The most distinctive residue of this site is a glycine in the middle of a target helix. With no side chain of its own, it leaves a bare patch where a flat ring can lie close. The target is a homing endonuclease from an unclassified Certrevirus, and the sequence may be one domain of it.

Target sequence: MGSRERDFYLYFVGCVDCDGWISRIDRKTTSSYVVGLTQHNQMHEGMTSIAEDLSSFGYRFSYTDRKAWDKKSDTVMENIVVKENESALRLLKNIEPFLRFKKVKAQEGIKYLSWKQNTLQRGPVKGPEGRKPWSAEEEGLLILLHSEGHSNSSMALKIGRSSVSIGKKLHKLGMRRKDV

Starting binder, a 71-residue minibinder: SEEELEKLRKEFIELQRELIKELKKKGYKERAKAISRFLAFFEKNPDFFSEDEIKRFIKAAKNQLKSVKSQ

Predicted structure:
Amino acid sequence: MGSRERDFYLYFVGCVDCDGWISRIDRKTTSSYVVGLTQHNQMHEGMTSIAEDLSSFGYRFSYTDRKAWDKKSDTVMENIVVKENESALRLLKNIEPFLRFKKVKAQEGIKYLSWKQNTLQRGPVKGPEGRKPWSAEEEGLLILLHSEGHSNSSMALKIGRSSVSIGKKLHKLGMRRKDV
Amino acid sequence: SEEELEKLRKEFIELQRELIKELKKKGYKERAKAISRFLAFFEKNPDFFSEDEIKRFIKAAKNQLKSVKSQ
């Protein structure tokens, strides 16, 4: 990591602690963590500078505006939002050591997104990786998804194991798809 | 709320312990072992799962208990 990038995180962490948020967003089938920063559009130059830095470091994010809730005013708020899982995880890892107010939420996000990345992004397993033992969290997710009626291919995608591996594990556990 | 979340965690733990007991009783040793490992993970990592995810786990545990007991 270059010195310019490190200097950015030391600056950005202060912005997040004071005017940002780290939030869990729950969806029907999965959750995510979001790192965001909101400022009045009078601060546009500074927000643009932050967005340019994030872009230069390879982050995926959105930079949008919206009217304040009190829609009668001309106040426009600008939002930088890092929502994509890989970007959010990387960003949280780099700022978490320096957060003072939002450290616990960042730690929660790192733990969840790390689990999600290790569990859901592996894709079909080849060679030595295909012999990796099932973790406790993988087995728990398998049993949950099976109970919810997911197909073997759907479970494979969500867990990051091959459909064959899913079928073999279910057989070992005595859990079959045919009758559900 | 944190109180509601802790209530849900306790409910899931109780259901999973009962499920483990019933699975062992019915001879499902490997399944009971897998569920026991997950329960240990869940207890060590209470903040890992969201309220909605815990509700899903509870529903799944209840369905599994019903299925195993009917055997």
């Amino acid at each position: 990591m270059g010195s310019r990038e490190r200097d950015f995180y030391l600056y950005f962490v202060g912005c997040v602690d004071c005017d940002g948020w780290i939030s869990r967003i729950d969806r029907k089938t999965t959750s995510s963590y979001v790192v965001g920063l909101t400022q009045h559009n009078q601060m546009h130059e500074g927000m643009t500078s932050i967005a340019e830095d994030l872009s230069s470091f390879g982050y995926r994010f959105s930079y949008t505006d919206r009217k304040a809730w009190d829609k009668k005013s001309d106040t426009v708020m600008e939002n930088i939002v890092v929502k994509e899982n890989e970007s959010a995880l990387r960003l949280l890892k780099n700022i978490e050591p320096f957060l003072r107010f939002k450290k616990v939420k960042a730690q929660e996000g790192i733990k969840y997104l790390s689990w999600k990345q290790n569990t859901l992004q592996r894709g079909p397993v080849k060679g030595p990786e295909g012999r990796k033992p099932w973790s406790a969290e993988e087995e728990g997710l398998l049993i949950l998804l099976h109970s919810e009626g997911h197909s073997n291919s759907s479970m494979a995608l969500k867990i990051g194991r091959s459909s064959v591996s899913i079928g073999k594990k279910l057989h070992k556990l005595g859990m079959r798809r045919k009758d559900v | 709320s944190e109180e509601e979340l802790e209530k849900l965690r306790k409910e899931f733990i109780e259901l999973q312990r009962e499920l483990i007991k019933e699975l062992k009783k019915k001879g499902y040793k490997e399944r009971a072992k897998a569920i026991s490992r997950f329960l240990a993970f869940f207890e060590k990592n209470p903040d890992f799962f969201s309220e909605d995810e815990i509700k899903r786990f509870i529903k799944a545990a209840k369905n599994q208990l019903k299925s195993v007991k009917s055997q």

The glycine is G140. Around it on the target lie acidic E137 and E139, greasy L141, I143 and L144, and acidic E148, with K172, L173 and M175 to one side. In the starting design, F38 on the binder's second helix packed against G140, while R37 beside it formed a salt bridge with E139. R56 and F57, on the third helix, met L144.

Structures and outcomes here all came from computation; nothing was measured. Each trial altered the running best, and its mutations were carried forward only if the result was predicted to be superior.

## Trial 1: A40G and F48L

A40G, on the binder's second helix, and F48L, in the loop after it, were tried together, and the predicted effect was negative. A40 had no steady contact with the target. F48 packed against target residues K111, Y112 and W115, and its backbone hydrogen-bonded to R24. The model did not settle on a pose for the variant, so its contacts cannot be read. Leucine offers no aromatic ring to Y112 and W115, which may have mattered, but the pair cannot be separated.

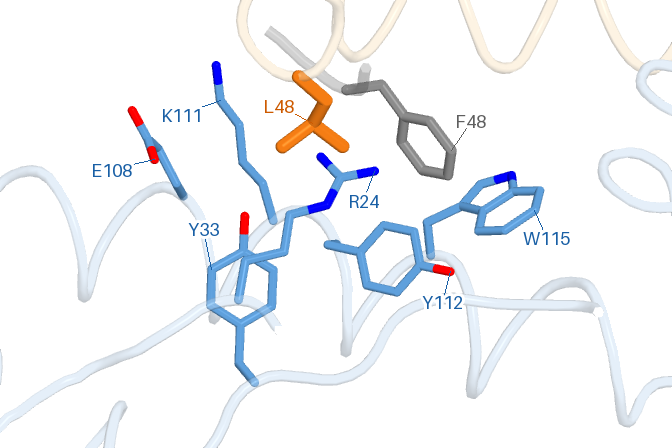
Binder mutation F48L near target residues R24, K111, Y112 and W115, with the old side chain gray, the new one orange and the target blue. Each close-up shows one of several predicted models, with close polar atoms joined by dashes; the text follows the consensus of the predictions, so the two can differ.

## Trial 2: R37Y

R37Y, on the second helix, was inferior by the score, and by a wide margin. R37 had done three things in the starting design: its side chain hydrogen-bonded to the backbone of target W134, packed on A136 and paired in a salt bridge with E139. No reliable pose emerged with Y37. A likely reason is that tyrosine carries no positive charge to answer E139.

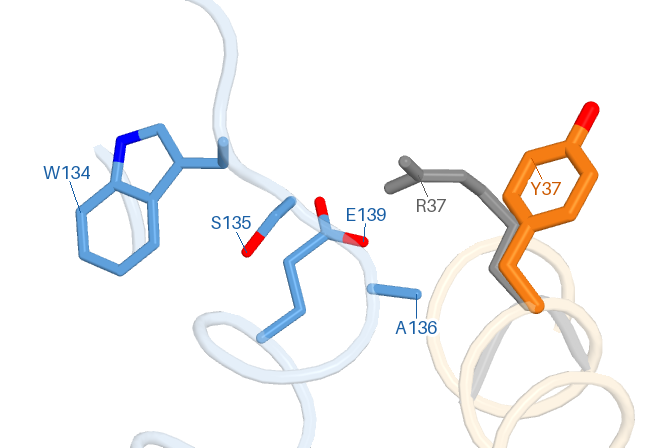
Binder mutation R37Y, laid onto the earlier design's pose, near target residues W134, A136 and E139.

## Trial 3: F38M and F57W

F38M, on the second helix, and F57W, on the third, had a strongly negative predicted effect as a pair. F38 had lain against target G140, and F57 against L144. The variant's binding pose was left unresolved. Methionine gives up the flat ring facing the glycine, and tryptophan is bulkier than phenylalanine; either change could have contributed, and the trial does not say which.

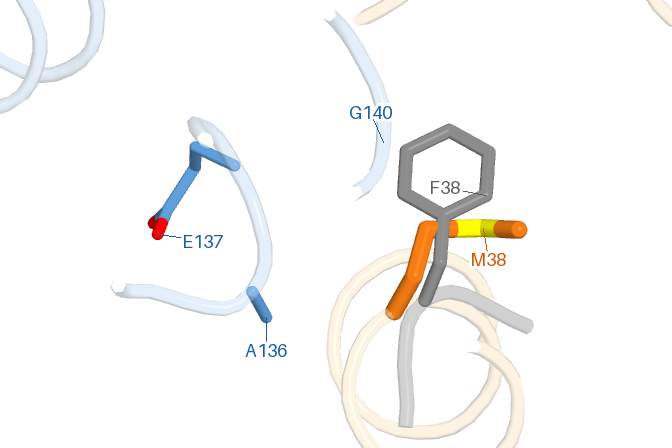
Binder mutation F38M near target residues A136, E137 and G140.

## Trial 4: F48M and F49Y

With F48M and F49Y, neighbors in the loop between helices two and three, the predicted effect was positive, and both mutations joined the running best. M48 kept the backbone hydrogen bond to target R24 and the packing on K111, but lost Y112 and W115. Residue 49, which had only grazed R24, now hydrogen-bonded to E137. Elsewhere, binder residues F12 and F38 reached L144 and F57 reached L141, while R31 lost L173 and R56 lost L144. The added nonpolar contacts may explain the gain, though neither mutation can claim it alone.

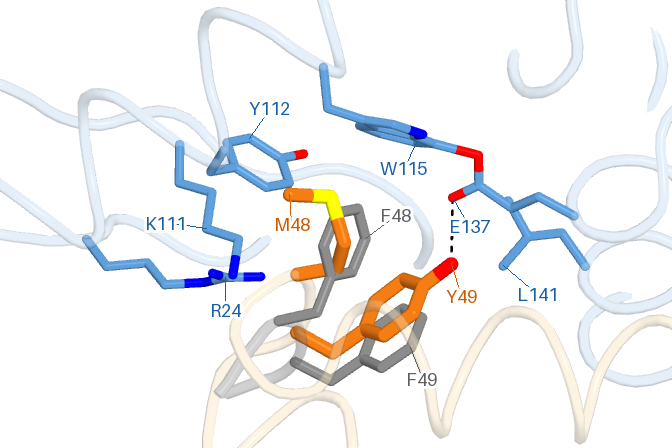
Binder mutations F48M and F49Y near target residues R24, K111, W115 and E137.

## Trial 5: E53K

E53K, on the third helix, was superior by the score and became part of the running best. E53 had begun in a salt bridge with target R24, but in the running best it was only loosely near that residue. K53 came no closer to anything, lying at the edge of L144. The whole pose shifted: R56 packed on L144 again, while F12 and F38 lost L144 and F57 lost L141. These contacts do not account for the improvement.

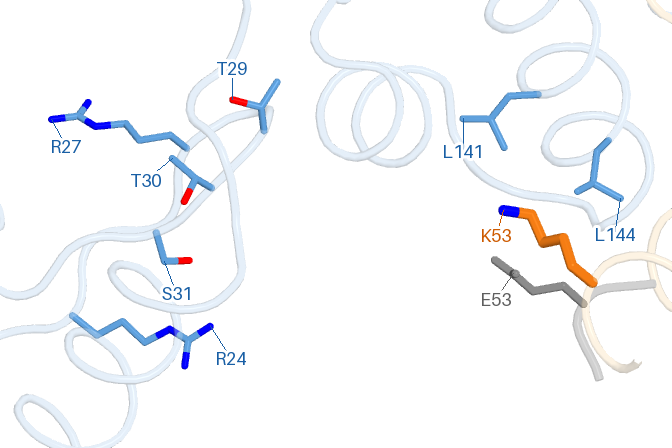
Binder mutation E53K near target residues R24, R27, L141 and L144.

## Trial 6: I35E and R37H

The predicted effect of I35E and R37H, both on the second helix, was negative. E35 still lay against target I143, as I35 had, but put a charge beside a nonpolar side chain. H37 kept its packing on A136 and lost the salt bridge to E139. F38 also let go of E137. The lost charge pairing is a plausible cause, although the two mutations were not tested apart.

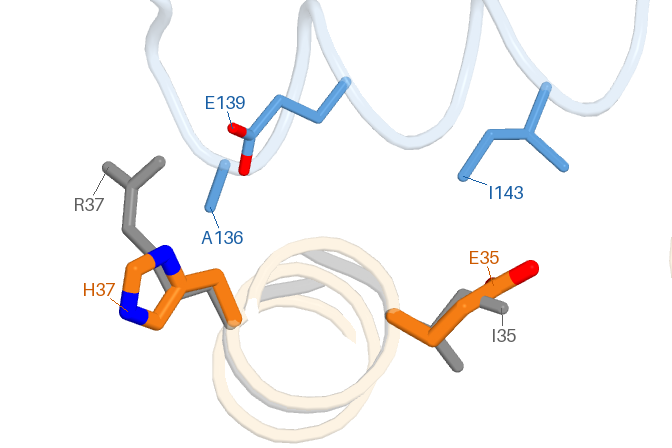
Binder mutations I35E and R37H, with the old binder laid onto the new pose, near target residues A136, E139 and I143.

## Trial 7: Y49F

Y49F, in the loop, left the score essentially level, so the running best kept its tyrosine. The mutation removed only a hydroxyl, and with it the hydrogen bond to target E137; F49 had no steady contact at all. That bond therefore seems to add little to the predicted binding, perhaps because a polar group there can be satisfied by water instead.

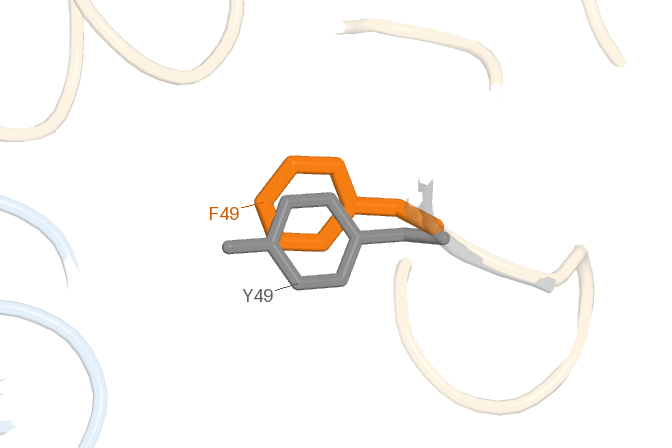
Binder mutation Y49F, with the old binder laid onto the new pose and no target residue close enough to be drawn.

## Trial 8: F38Y

F38Y, on the second helix, was far inferior by the score. F38 packed on both G140 and E137 of the target. Tyrosine keeps the ring and adds one hydroxyl, yet the model could no longer place the binder with confidence. The inference is that this spot suits a wholly nonpolar ring, and that the added polar group was poorly accommodated.

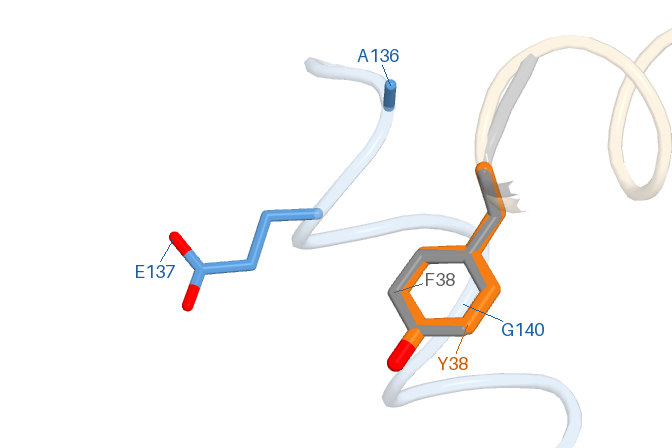
Binder mutation F38Y, laid onto the earlier design's pose, near target residues A136, E137 and G140.

## Trial 9: R31S and N63S

R31S, on the second helix, and N63S, on the third, together had a severe negative predicted effect. The side chain of S31 gained a hydrogen bond to the backbone of target L173 but lost R31's packing on M175. Residue 63 stayed at the fringe of S147 either way. Binder Q64 picked up a hydrogen bond to the backbone of I143, and F38 lost E137. Serine's short side chain covers less of the target than arginine's, which may be why the new hydrogen bonds did not compensate.

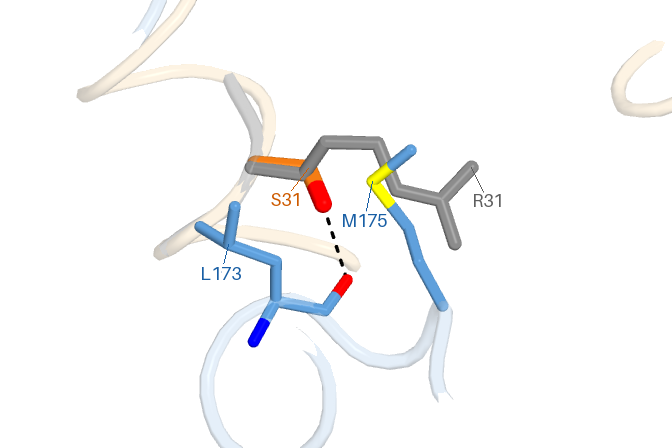
Binder mutation R31S, with the old binder laid onto the new pose, near target residues L173 and M175.

## Trial 10: F41R

F41R, on the second helix, proved inferior by the score. F41 had packed on A136 and E137 of the target. R41 stayed on E137 and even formed a salt bridge with it, but A136 was lost. Nearby, R37 also lost A136 and came close to K169, a like charge, while F38 lost E137 and M48 gained it. The new ion pair apparently did not repay the lost nonpolar packing.

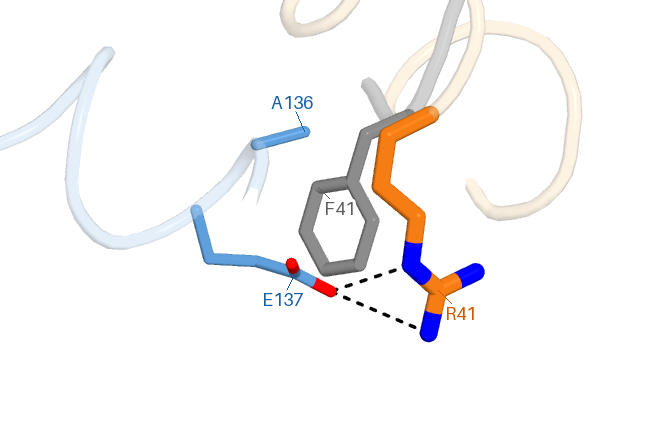
Binder mutation F41R near target residues A136 and E137.

## Trial 11: R31H and R56H

Two arginines were replaced here, R31H on the second helix and R56H on the third, and the predicted effect was strongly negative. H31 packed on target I143 and M175, one neighbor more than R31 had. H56, by contrast, lost both the packing on L144 and the salt bridge with E148. The pose shifted, bringing E30 onto L173, F38 onto L144 and F57 onto L141. Histidine is mostly uncharged at neutral pH, so it makes a weak partner for E148; that may be the main loss, but the pair was tested only together.

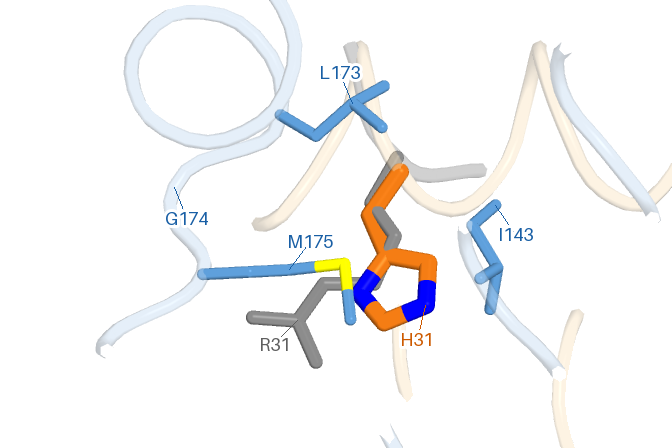
Binder mutation R31H near target residues I143, L173 and M175.

## Trial 12: Y28K and M48L

Y28K, in the loop before the second helix, and M48L, in the loop after it, were superior by the score together, and both were carried forward. Y28 had only skimmed target G174, and K28 had no steady contact. Residue 48 lay at the margin of E137 before and after. The contacts offer no explanation for the gain. Leucine at 48 had appeared earlier beside A40G, in a different background, with the opposite result.

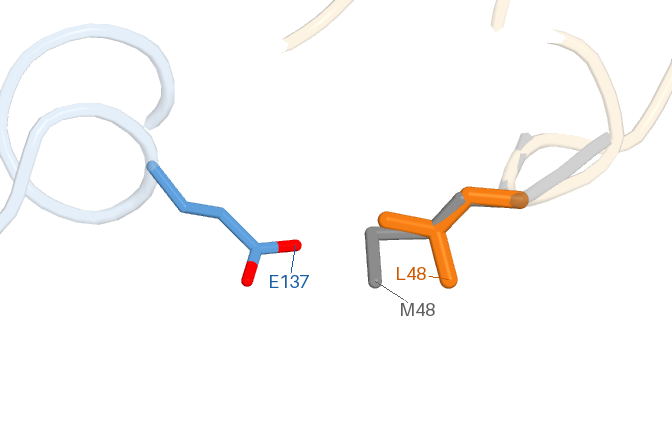
Binder mutation M48L near target residue E137.

## Trial 13: F41E and Y49R

F41E, on the second helix, and Y49R, in the loop, were much inferior by the score. E41 replaced F41's packing on target A136 and E137 with a negative charge close to E137, itself negative. R49 lost the hydrogen bond to E137 and found no steady contact. The damage spread: I35 lost I143, and R37 lost both A136 and its hydrogen bond to the backbone of W134. Repulsion between the two acids is the likeliest cause.

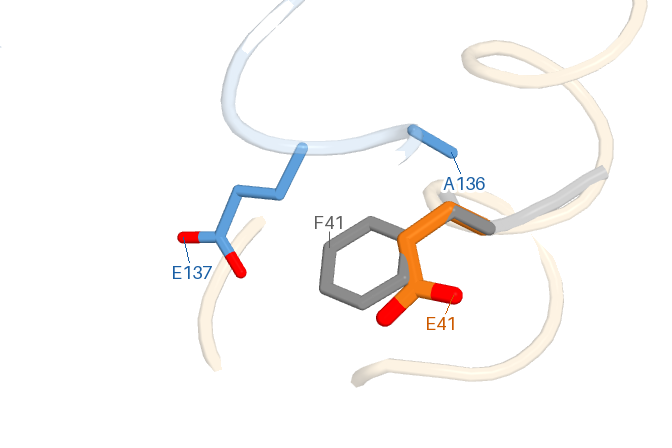
Binder mutation F41E near target residues A136 and E137.

## Trial 14: A60D

A60D, on the third helix, had a strongly negative predicted effect. A60 sat lightly against target L144 and S147, a small residue at a close approach. With D60, no dependable pose was found. The probable reason is that aspartate brings a charge next to nonpolar L144.

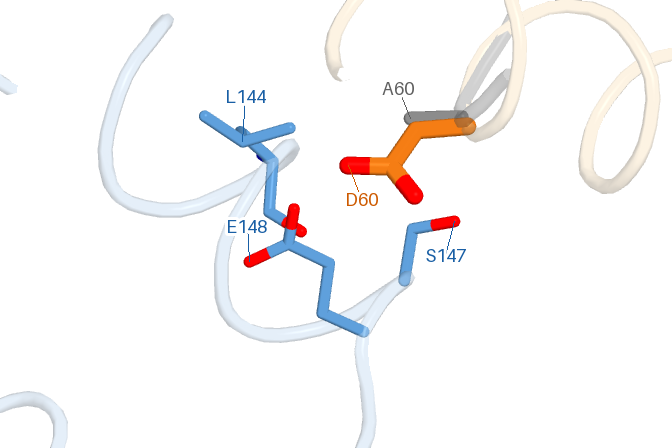
Binder mutation A60D, laid onto the earlier design's pose, near target residues L144, S147 and E148.

## Trial 15: L48E and A60E

L48E, in the loop, and A60E, on the third helix, were far inferior by the score as a pair. L48 had been at the margin of target E137, and A60 close to L144 and S147. Once more the pose could not be trusted. Glutamate at 48 would bring a negative charge toward E137, while glutamate at 60 repeats the acidic charge of A60D, so either could be to blame.

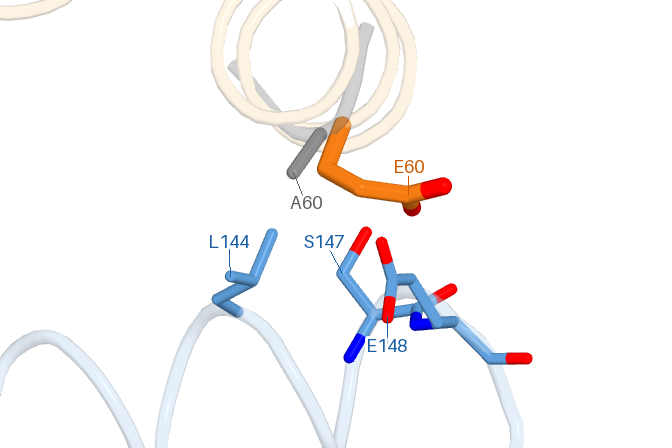
Binder mutation A60E, laid onto the earlier design's pose, near target residues L144, S147 and E148.

## Trial 16: Y49F and F57M

For Y49F, in the loop, with F57M, on the third helix, the predicted effect was heavily negative. Y49 had hydrogen-bonded to target E137, and F57 had packed on L144. The variant gave no pose worth reading. Because Y49F alone had been neutral in an earlier background, suspicion falls on F57M, which swaps an aromatic ring for a flexible chain.

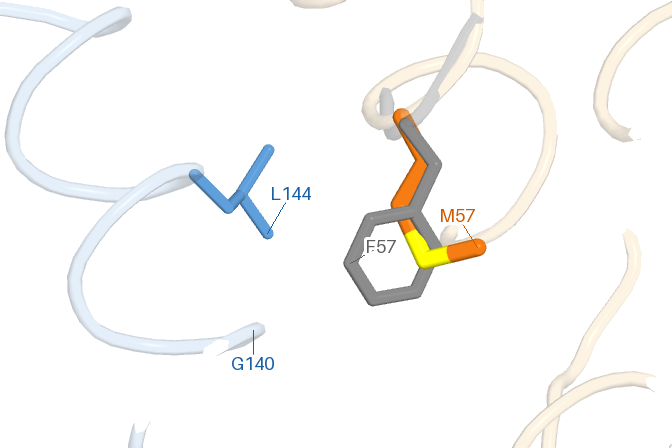
Binder mutation F57M, laid onto the earlier design's pose, near target residues G140 and L144.

## The final design

The overall best was the design from trial 12, which carries Y28K, F48L, F49Y and E53K. It was predicted to be far superior to the start, and its modelled interface is confident.

Final binder: SEEELEKLRKEFIELQRELIKELKKKGKKERAKAISRFLAFFEKNPDLYSEDKIKRFIKAAKNQLKSVKSQ

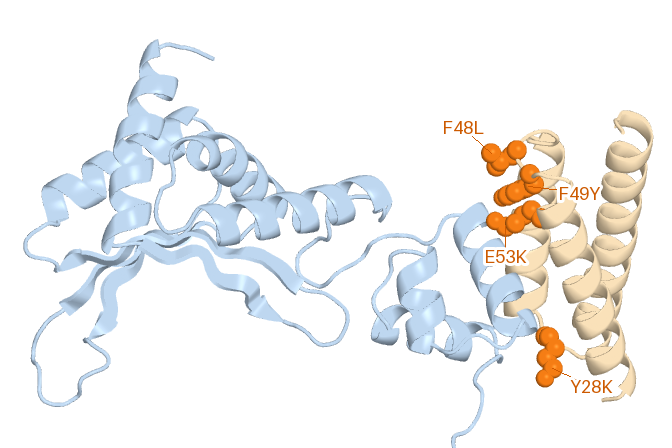
The whole final complex, with the target pale blue, the binder pale orange and the side chains that differ from the start shown as orange spheres.

## What this target wants from a binder

The predictions favor a second helix that sets nonpolar rings and positive charge against the target's acidic helix. Position 38 needs phenylalanine, facing G140: tyrosine alone failed badly, and methionine failed in a pair. Position 41 also favors phenylalanine, over A136 and E137; arginine was worse despite its salt bridge, and glutamate, tested with Y49R, did much worse.

Position 37 calls for arginine, which can reach E139, A136 and the backbone of W134. Tyrosine lost heavily there, and histidine lost alongside I35E. Arginine is also the safer choice at 31, near M175, and at 56, near L144 and E148, though every replacement there was tested in company.

On the third helix, phenylalanine at 57 suits L144, with the same reservation. Position 60 should stay small and uncharged: aspartate alone was very damaging, and glutamate fared no better in a pair.

The loops and the edge of the interface were more forgiving. Position 49 accepted tyrosine or phenylalanine about equally, and lysine at 53 helped. Leucine at 48 and lysine at 28 were favored together, with no contact to explain why. Above all, the predictions advise against putting acids near E137 or L144, and against trading a well-packed ring for a single new polar contact.